Student: The target is phenylacetate-CoA oxygenase subunit PaaI, from Phycisphaerae.

Target sequence: MTELEKQFQSPMVNLLLSIADDKLFLGHRNSDWTGIAPILEADIAFSSLAQDDIAHASAIYQLIHTLTGEDPDQIAFGRTENEYRCADIVTKNDEFNWAFAIARQFYCNTFDFVRLQRLSASSWVPLSSLAKRLCAEQAIHVDHVHSWIKHLGKGNEDSNARIQNALDTFAPYAAMLFEKPVGIDILHEAEILTDHSAFFVSWKNSIEPTIDTAGLTLNIQQDELQGGRSGKHDEDFTQSLCELQEVFSTDPLAAW

Starting minibinder: MTEQERRIAVARRVLAEKGADVPKELLQDLFDAPEIVIVTVKGKDKNYRLYAFTNTIVISPVR

This is the structural model for those sequences.
Amino acid sequence: MTELEKQFQSPMVNLLLSIADDKLFLGHRNSDWTGIAPILEADIAFSSLAQDDIAHASAIYQLIHTLTGEDPDQIAFGRTENEYRCADIVTKNDEFNWAFAIARQFYCNTFDFVRLQRLSASSWVPLSSLAKRLCAEQAIHVDHVHSWIKHLGKGNEDSNARIQNALDTFAPYAAMLFEKPVGIDILHEAEILTDHSAFFVSWKNSIEPTIDTAGLTLNIQQDELQGGRSGKHDEDFTQSLCELQEVFSTDPLAAW
Amino acid sequence: MTEQERRIAVARRVLAEKGADVPKELLQDLFDAPEIVIVTVKGKDKNYRLYAFTNTIVISPVR
């Protein structure tokens, strides 16, 4: 373990947890659609997305393990609620329908892509190398969900109204994606993170052309929010965590 | 017994309580797969999805 890693371990771990926890919970939500998506193409795409998000989370927990020595399963499933750093949007209960699934993935997949792009510039090689690989894998999923937004928005009036409602419902939670991980300014001051462009603006510029083409509108305001990045979670998070940790939290000795 | 073997045994017990009789070999195959694999199994009242994560199995109900 390098001197850099020793000095900046806490903010590095917080950043990595923000990424991995988002992907773990989002991948779990995407797995809800395996075998039941509206058409075969969508089923294959969402299954692939779920697989990639879960694998990305595993890779990031393994990087955290190299810093802390903590077991990746313990990191993923064994923390108390206030130790998780995922944004509220990845666990928010929705109407279980395709428009809501696409709206959530549109906000989150594009956020993940822009985040990984920015992290690809990091001077910390384990992070920049991982971010480059994950970003390349994420790009396919971003293209797919942008195509679905256009398809749903350009559909009939009912299809347009449904996707517009889903986007509006998730808009406040999409804004919460931009809550800073604890200590990230320390990493910027140390030039470990070197991309200084406005993150929210980059993300908004990435989604606006698709929204405009689809005949839709965005109503997203970036606010100063404290939520999941600081460990503040709600009942929707608790429910998702209980599902994820059911096997892990069961006493392995009770049946022996 | 390895941690993975313990988690397979726990997962089988949890699935049995849900009415799903899942062979040990299927759960071993999830860990051995070169990529994350999501499978569906039939339970008493609903179906369940399974995937391996490191040394544990995640179970979720089909909605």

Tutor: Every structure and outcome here is computed, not measured in a laboratory.

Student: What do the binder mutations Ala11Ile and Thr54Pro do?

Tutor: Ala11, in the first helix, touches target Val247, and loop residue Thr54 hydrogen-bonds to target Asp73. The pair is predicted to impair binding. Proline loses that bond, isoleucine only grazes Val247, and binder Val10 loses contact with target Val247 and Thr250. Either the missing hydroxyl or crowding beside the helix could be responsible.

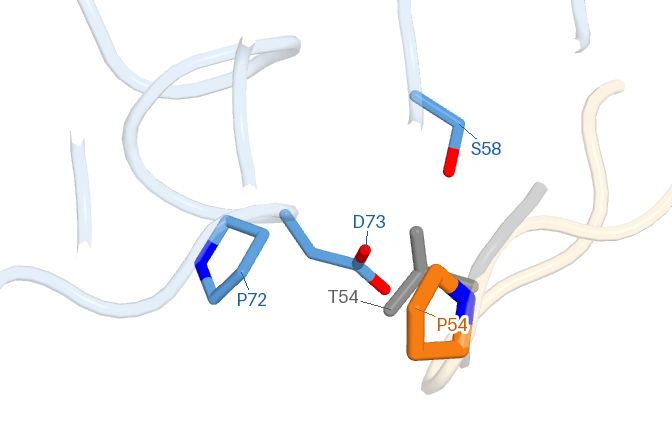
Thr54Pro, with the old side chain gray, the new one orange, and target Ser58, Pro72 and Asp73 blue. Only one of the repeated predictions is pictured each time, with dashes for its possible hydrogen bonds; a bond that most other predictions lack is treated as absent in the text.

Student: Back on the starting design, what about Val37Met with Phe53Tyr?

Tutor: Loop residue Val37 brushes target Gln51. Phe53, on the second strand, sits among target Leu24, Ile54, Ser58, Tyr61, Ala76 and Phe77. Predicted binding is about the same, so neither mutation is kept. Met37 finds no steady partner, and Tyr53 loses Leu24 and Tyr61. New hydrogen bonds from binder Arg7 to the target backbone may compensate.

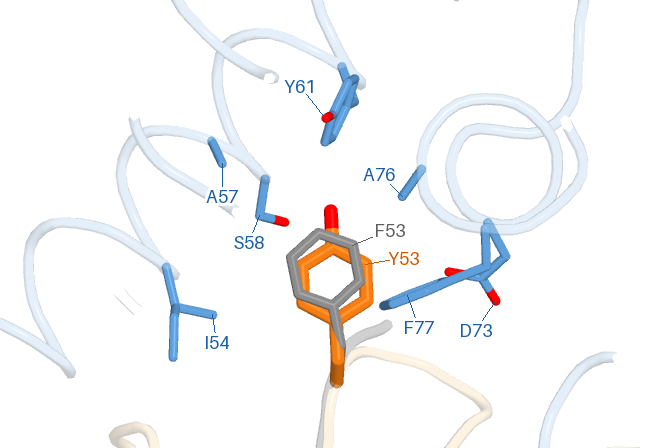
Phe53Tyr among target Ile54, Ser58, Tyr61 and Phe77.

Student: And Val14Leu with Thr56Asn?

Tutor: Val14, in the first helix, touches target Glu246, while Thr56, on the third strand, meets target Phe77. This is a better predicted binder and becomes the working design. Both contacts persist. Leu14 also reaches target Val247, and Asn56 adds contact with target Phe248 and a backbone hydrogen bond to target Asp73. Either mutation could help by filling out the interface.

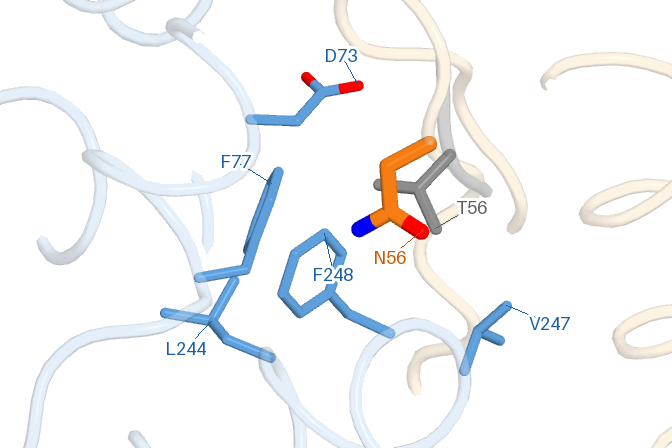
Thr56Asn beside target Asp73, Phe77 and Phe248.

Student: From there, how do Leu14Arg and Tyr51Trp fare?

Tutor: Leu14 lies against target Glu246 and Val247. Tyr51, on the second strand, hydrogen-bonds to target His28 and touches target Ile54. The calculation sees little difference, so the working design stands. Arginine trades Val247 for a hydrogen bond to target Thr250, while tryptophan gives up the His28 bond but rests against His28, Ile54 and target Leu244. Gains and losses may cancel.

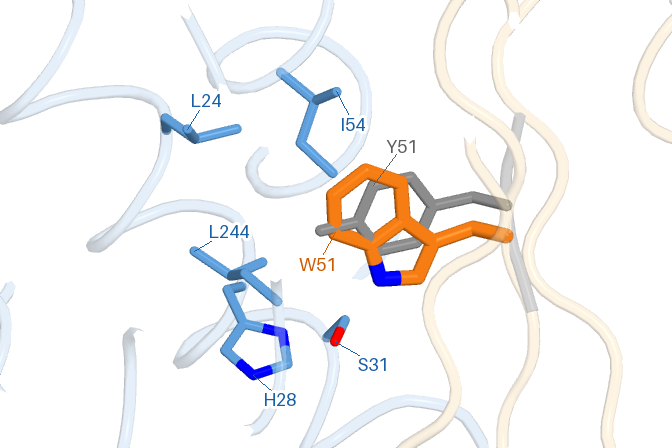
Tyr51Trp with target His28, Ile54 and Leu244.

Student: What happens with Phe53Met and Asn55Thr?

Tutor: Phe53 occupies the largely hydrophobic patch around target Leu24, Ile54 and Phe77, and loop residue Asn55 bonds through its backbone to target Asp73. The calculation favors the pair, and both are carried forward. Met53 loses target Ala76 but gains target Ala57, perhaps because a flexible chain follows this surface better than a ring. Thr55 adds a side-chain hydrogen bond to Asp73. This round alone cannot divide the credit.

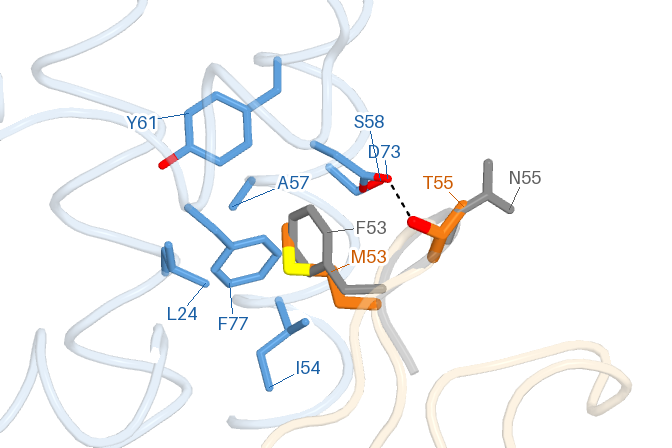
Phe53Met and Asn55Thr with target Leu24, Ile54, Ala57, Asp73 and Phe77.

Student: What about Leu14Phe with Arg63Glu?

Tutor: Leu14 now touches target Glu246, Val247 and Trp256. Arg63, at the binder's end, forms a salt bridge with target Asp32 and leans on target Phe96. The variant is a far poorer predicted binder and is dropped. Glu63 loses the bridge, Phe14 loses Trp256, and binder Arg7, Val10 and Ala11 lose Val247. An acid near Asp32 and a bulky ring beneath the helix are both plausible causes.

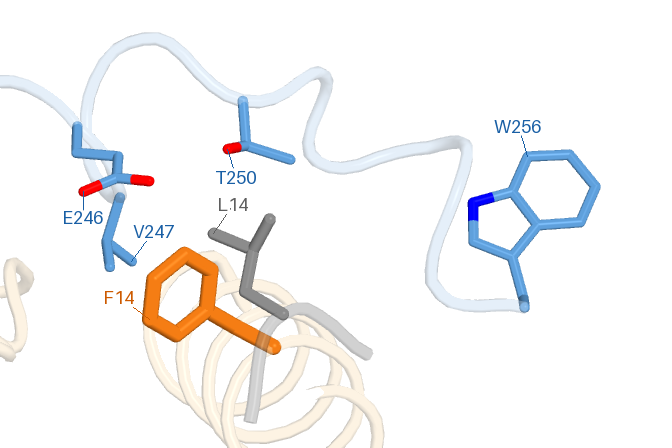
Leu14Phe near target Glu246, Val247 and Trp256.

Student: And Arg13Lys with Ile57Val?

Tutor: Arg13, in the first helix, rests on target Trp256, and Ile57, on the third strand, skims target Val247. Predicted binding hardly changes, and neither is adopted. Lys13 has no lasting contact, while Val57 still skims Val247. This suggests that the contact between Arg13 and Trp256 contributes little.

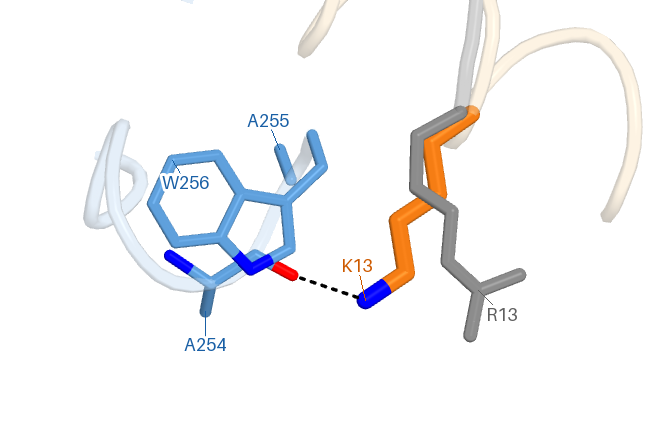
Arg13Lys beside target Ala254, Ala255 and Trp256.

Student: What does Leu14Ile do alone?

Tutor: Leucine's partners are target Glu246, Val247 and Trp256. The mutation is about neutral in the calculation, so leucine stays. Isoleucine reaches the same residues, and its similar size and hydrophobicity probably make the two interchangeable here.

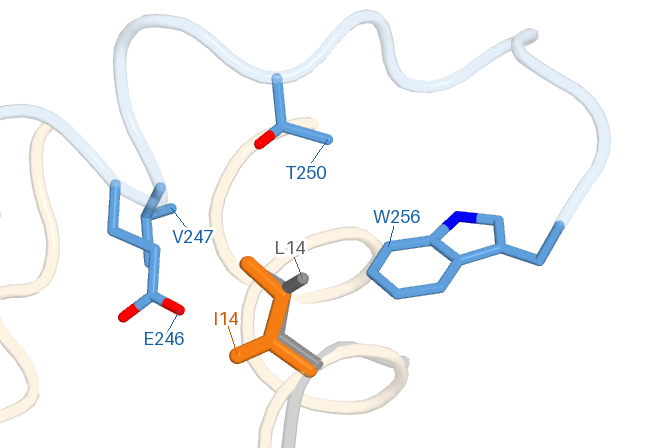
Leu14Ile with target Glu246, Val247 and Trp256.

Student: How about Asn56Trp and Arg63Ile?

Tutor: Asn56 touches target Phe77 and Phe248 and hydrogen-bonds to the backbone of target Leu244 and Phe248. Arg63 pairs with target Asp32. These mutations are expected to hurt greatly and are discarded. The binder shifts its position. Trp56 reaches target Asp251 and Ala254 but loses the bonds to Leu244 and Phe248, and Ile63 touches Asp32 without a salt bridge. Nonpolar bulk seems a poor substitute for those polar interactions, though either mutation could dominate.

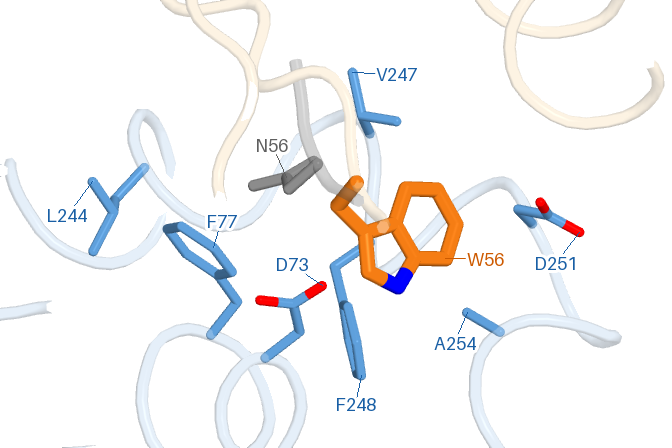
Asn56Trp among target Asp73, Val247, Phe248, Asp251 and Ala254.

Student: What if Thr55Asn is made by itself?

Tutor: Thr55 touches target Asp73 and bonds to it through both backbone and side chain. Restoring asparagine is predicted to improve binding, and it joins the working design. Only the backbone bond remains, so the local contacts do not explain the gain. Elsewhere, binder Arg7 gains a salt bridge to Asp73 and binder Thr54 meets target Pro72, although binder Glu3 brings a like charge near Asp73. Perhaps the loop settles better without threonine's branching next to the backbone. The result also points to Met53 as the source of the earlier paired gain.

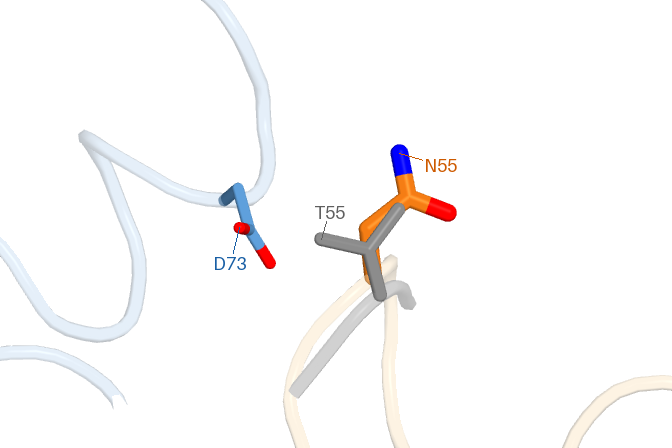
Thr55Asn beside target Asp73.

Student: What comes of Leu14Tyr with Glu17Ala?

Tutor: Leu14 contacts target Glu246 and Val247, while Glu17, in the same helix, has no steady target partner. The calculation disfavors the pair, so it is set aside. Ala17 makes no steady contact either. Tyr14 adds a hydrogen bond to Glu246, but binder Arg7 loses its Asp73 salt bridge and its contact with target Phe248. The large ring may disturb how the helix sits.

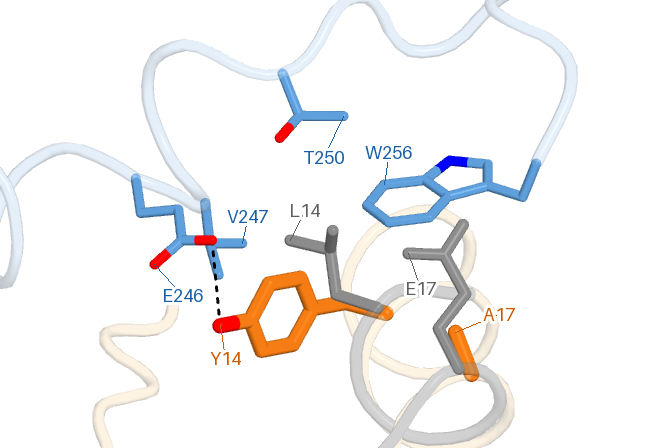
Leu14Tyr and Glu17Ala with target Glu246, Val247 and Thr250.

Student: And Arg6Glu with Asn55Leu?

Tutor: Arg6, in the first helix, just reaches target Pro252, and Asn55 has its backbone bond to target Asp73. The prediction is essentially level, leaving the working design unchanged. Glu6 settles against Pro252, and Leu55 touches Asp73 while keeping the bond. Because that bond uses the main chain, it probably does not require asparagine.

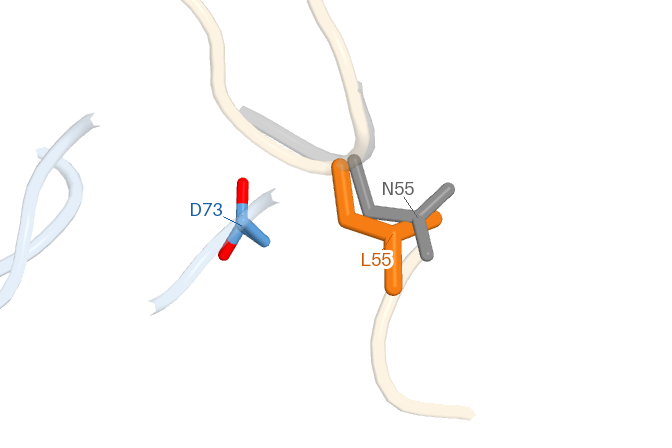
Asn55Leu next to target Asp73.

Student: How do Leu14Gln and Val37Ile compare?

Tutor: Leu14 sits against target Glu246 and Val247, and Val37 lightly touches target Gln51. This is a poorer predicted binder and is not kept. Ile37 remains peripheral, while Gln14 retains both partners and adds hydrogen bonds to the Glu246 backbone and target Thr250. The contacts do not explain the decline, though removing water from a polar amide might cost more than these bonds repay.

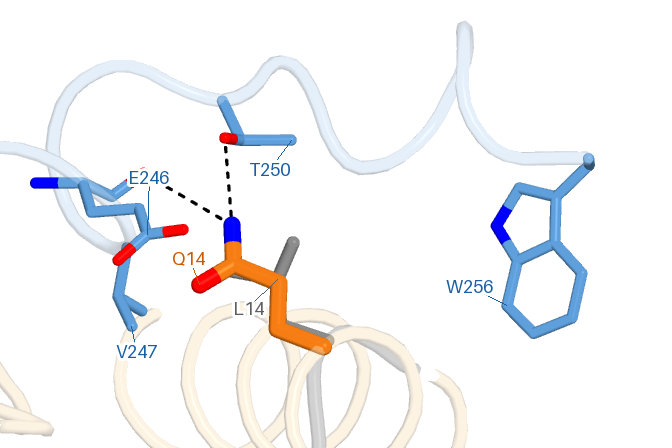
Leu14Gln near target Glu246, Val247 and Thr250.

Student: What about Ala11Gly with Arg13Pro?

Tutor: Ala11 meets target Val247, and Arg13 meets target Trp256. The pair is expected to hurt, so both old residues stay. Neither replacement holds a steady contact, and binder Arg49 loses its bonds to the backbone of target Ser31 and Asp32. Glycine and proline both tend to destabilize helices. That may matter more than losing Trp256, which the Lys13 variant tolerates.

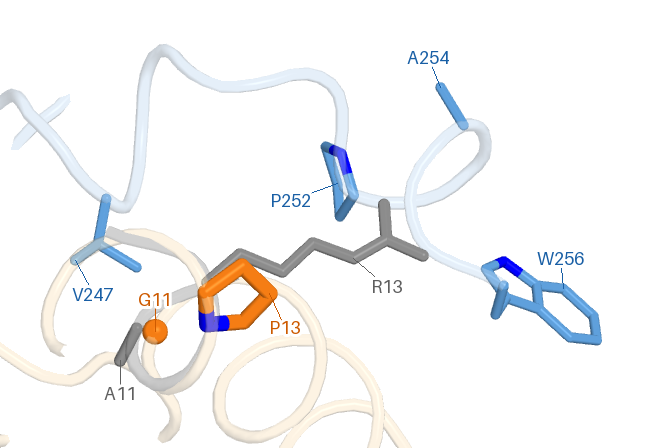
Arg13Pro and Ala11Gly with target Val247, Pro252 and Trp256.

Student: And Asn47Trp with Met53Leu?

Tutor: Asn47, on the second strand, has no stable target contact. Met53 spans target Leu24, Ile54, Ala57, Ser58, Tyr61 and Phe77. The mutations are predicted to impair binding and are left out. Trp47 only brushes target Ile36, while Leu53 loses Leu24, Ala57 and Tyr61. The binder's own Ile36 also loses its backbone bond to target Gln51. Branched leucine may lack methionine's reach, though tryptophan could share the blame.

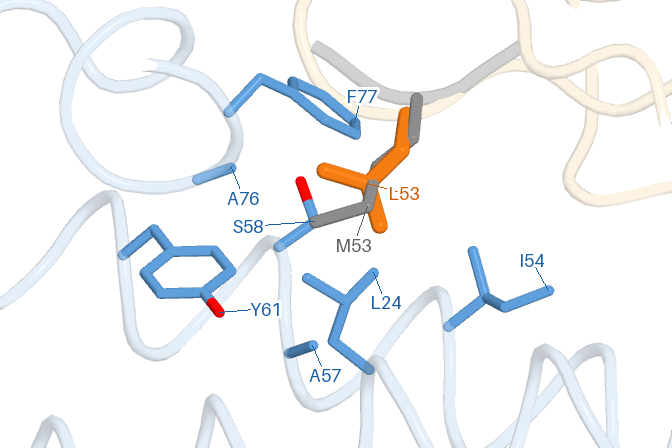
Met53Leu among target Leu24, Ile54, Ala57, Tyr61 and Phe77.

Student: Which design comes out best overall?

Tutor: The one carrying Val14Leu, Phe53Met and Thr56Asn, with Asn55 restored. It is a far better predicted binder than the start, and its interface is modelled with confidence.

Final sequence: MTEQERRIAVARRLLAEKGADVPKELLQDLFDAPEIVIVTVKGKDKNYRLYAMTNNIVISPVR

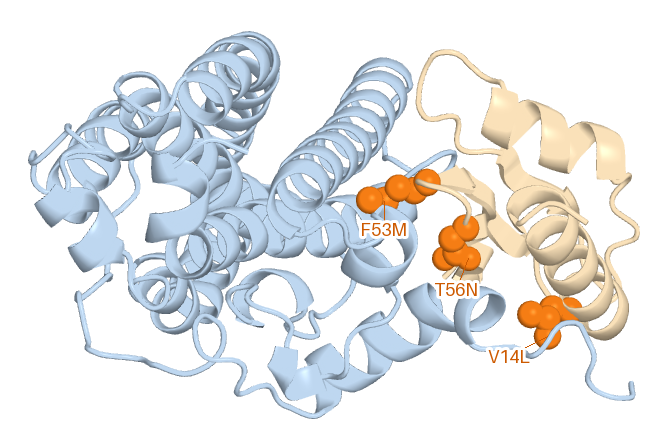
The final complex, with the target pale blue, the binder pale orange, and side chains that differ from the start as orange spheres.

Student: So what does this target want from a binder?

Tutor: The predictions favor flexible, hydrophobic methionine at binder position 53, spanning the patch around target Leu24, Tyr61 and Phe77. Along target Glu246 and Val247, they favor an intact helix with small Ala11 and leucine or isoleucine at 14, although arginine there is tolerated alongside Trp51.

The favored polar contacts join binder Thr54 and the backbone of Asn55 to target Asp73, binder Asn56 to the backbone of target Leu244 and Phe248, and binder Arg63 to target Asp32. Binder Arg7, Val10, Lys18, Ile36, Ile38, Arg49, Val58 and Ile59 also line the interface, but no round varies them.

The predictions argue against threonine at 55. Less certainly, because the mutations come in pairs, they disfavor aromatic rings or glutamine at 14, helix breakers at 11 and 13, leucine at 53, proline at 54, tryptophan at 56 and losing the positive charge at 63. An extra hydrogen bond does not by itself make a better predicted binder.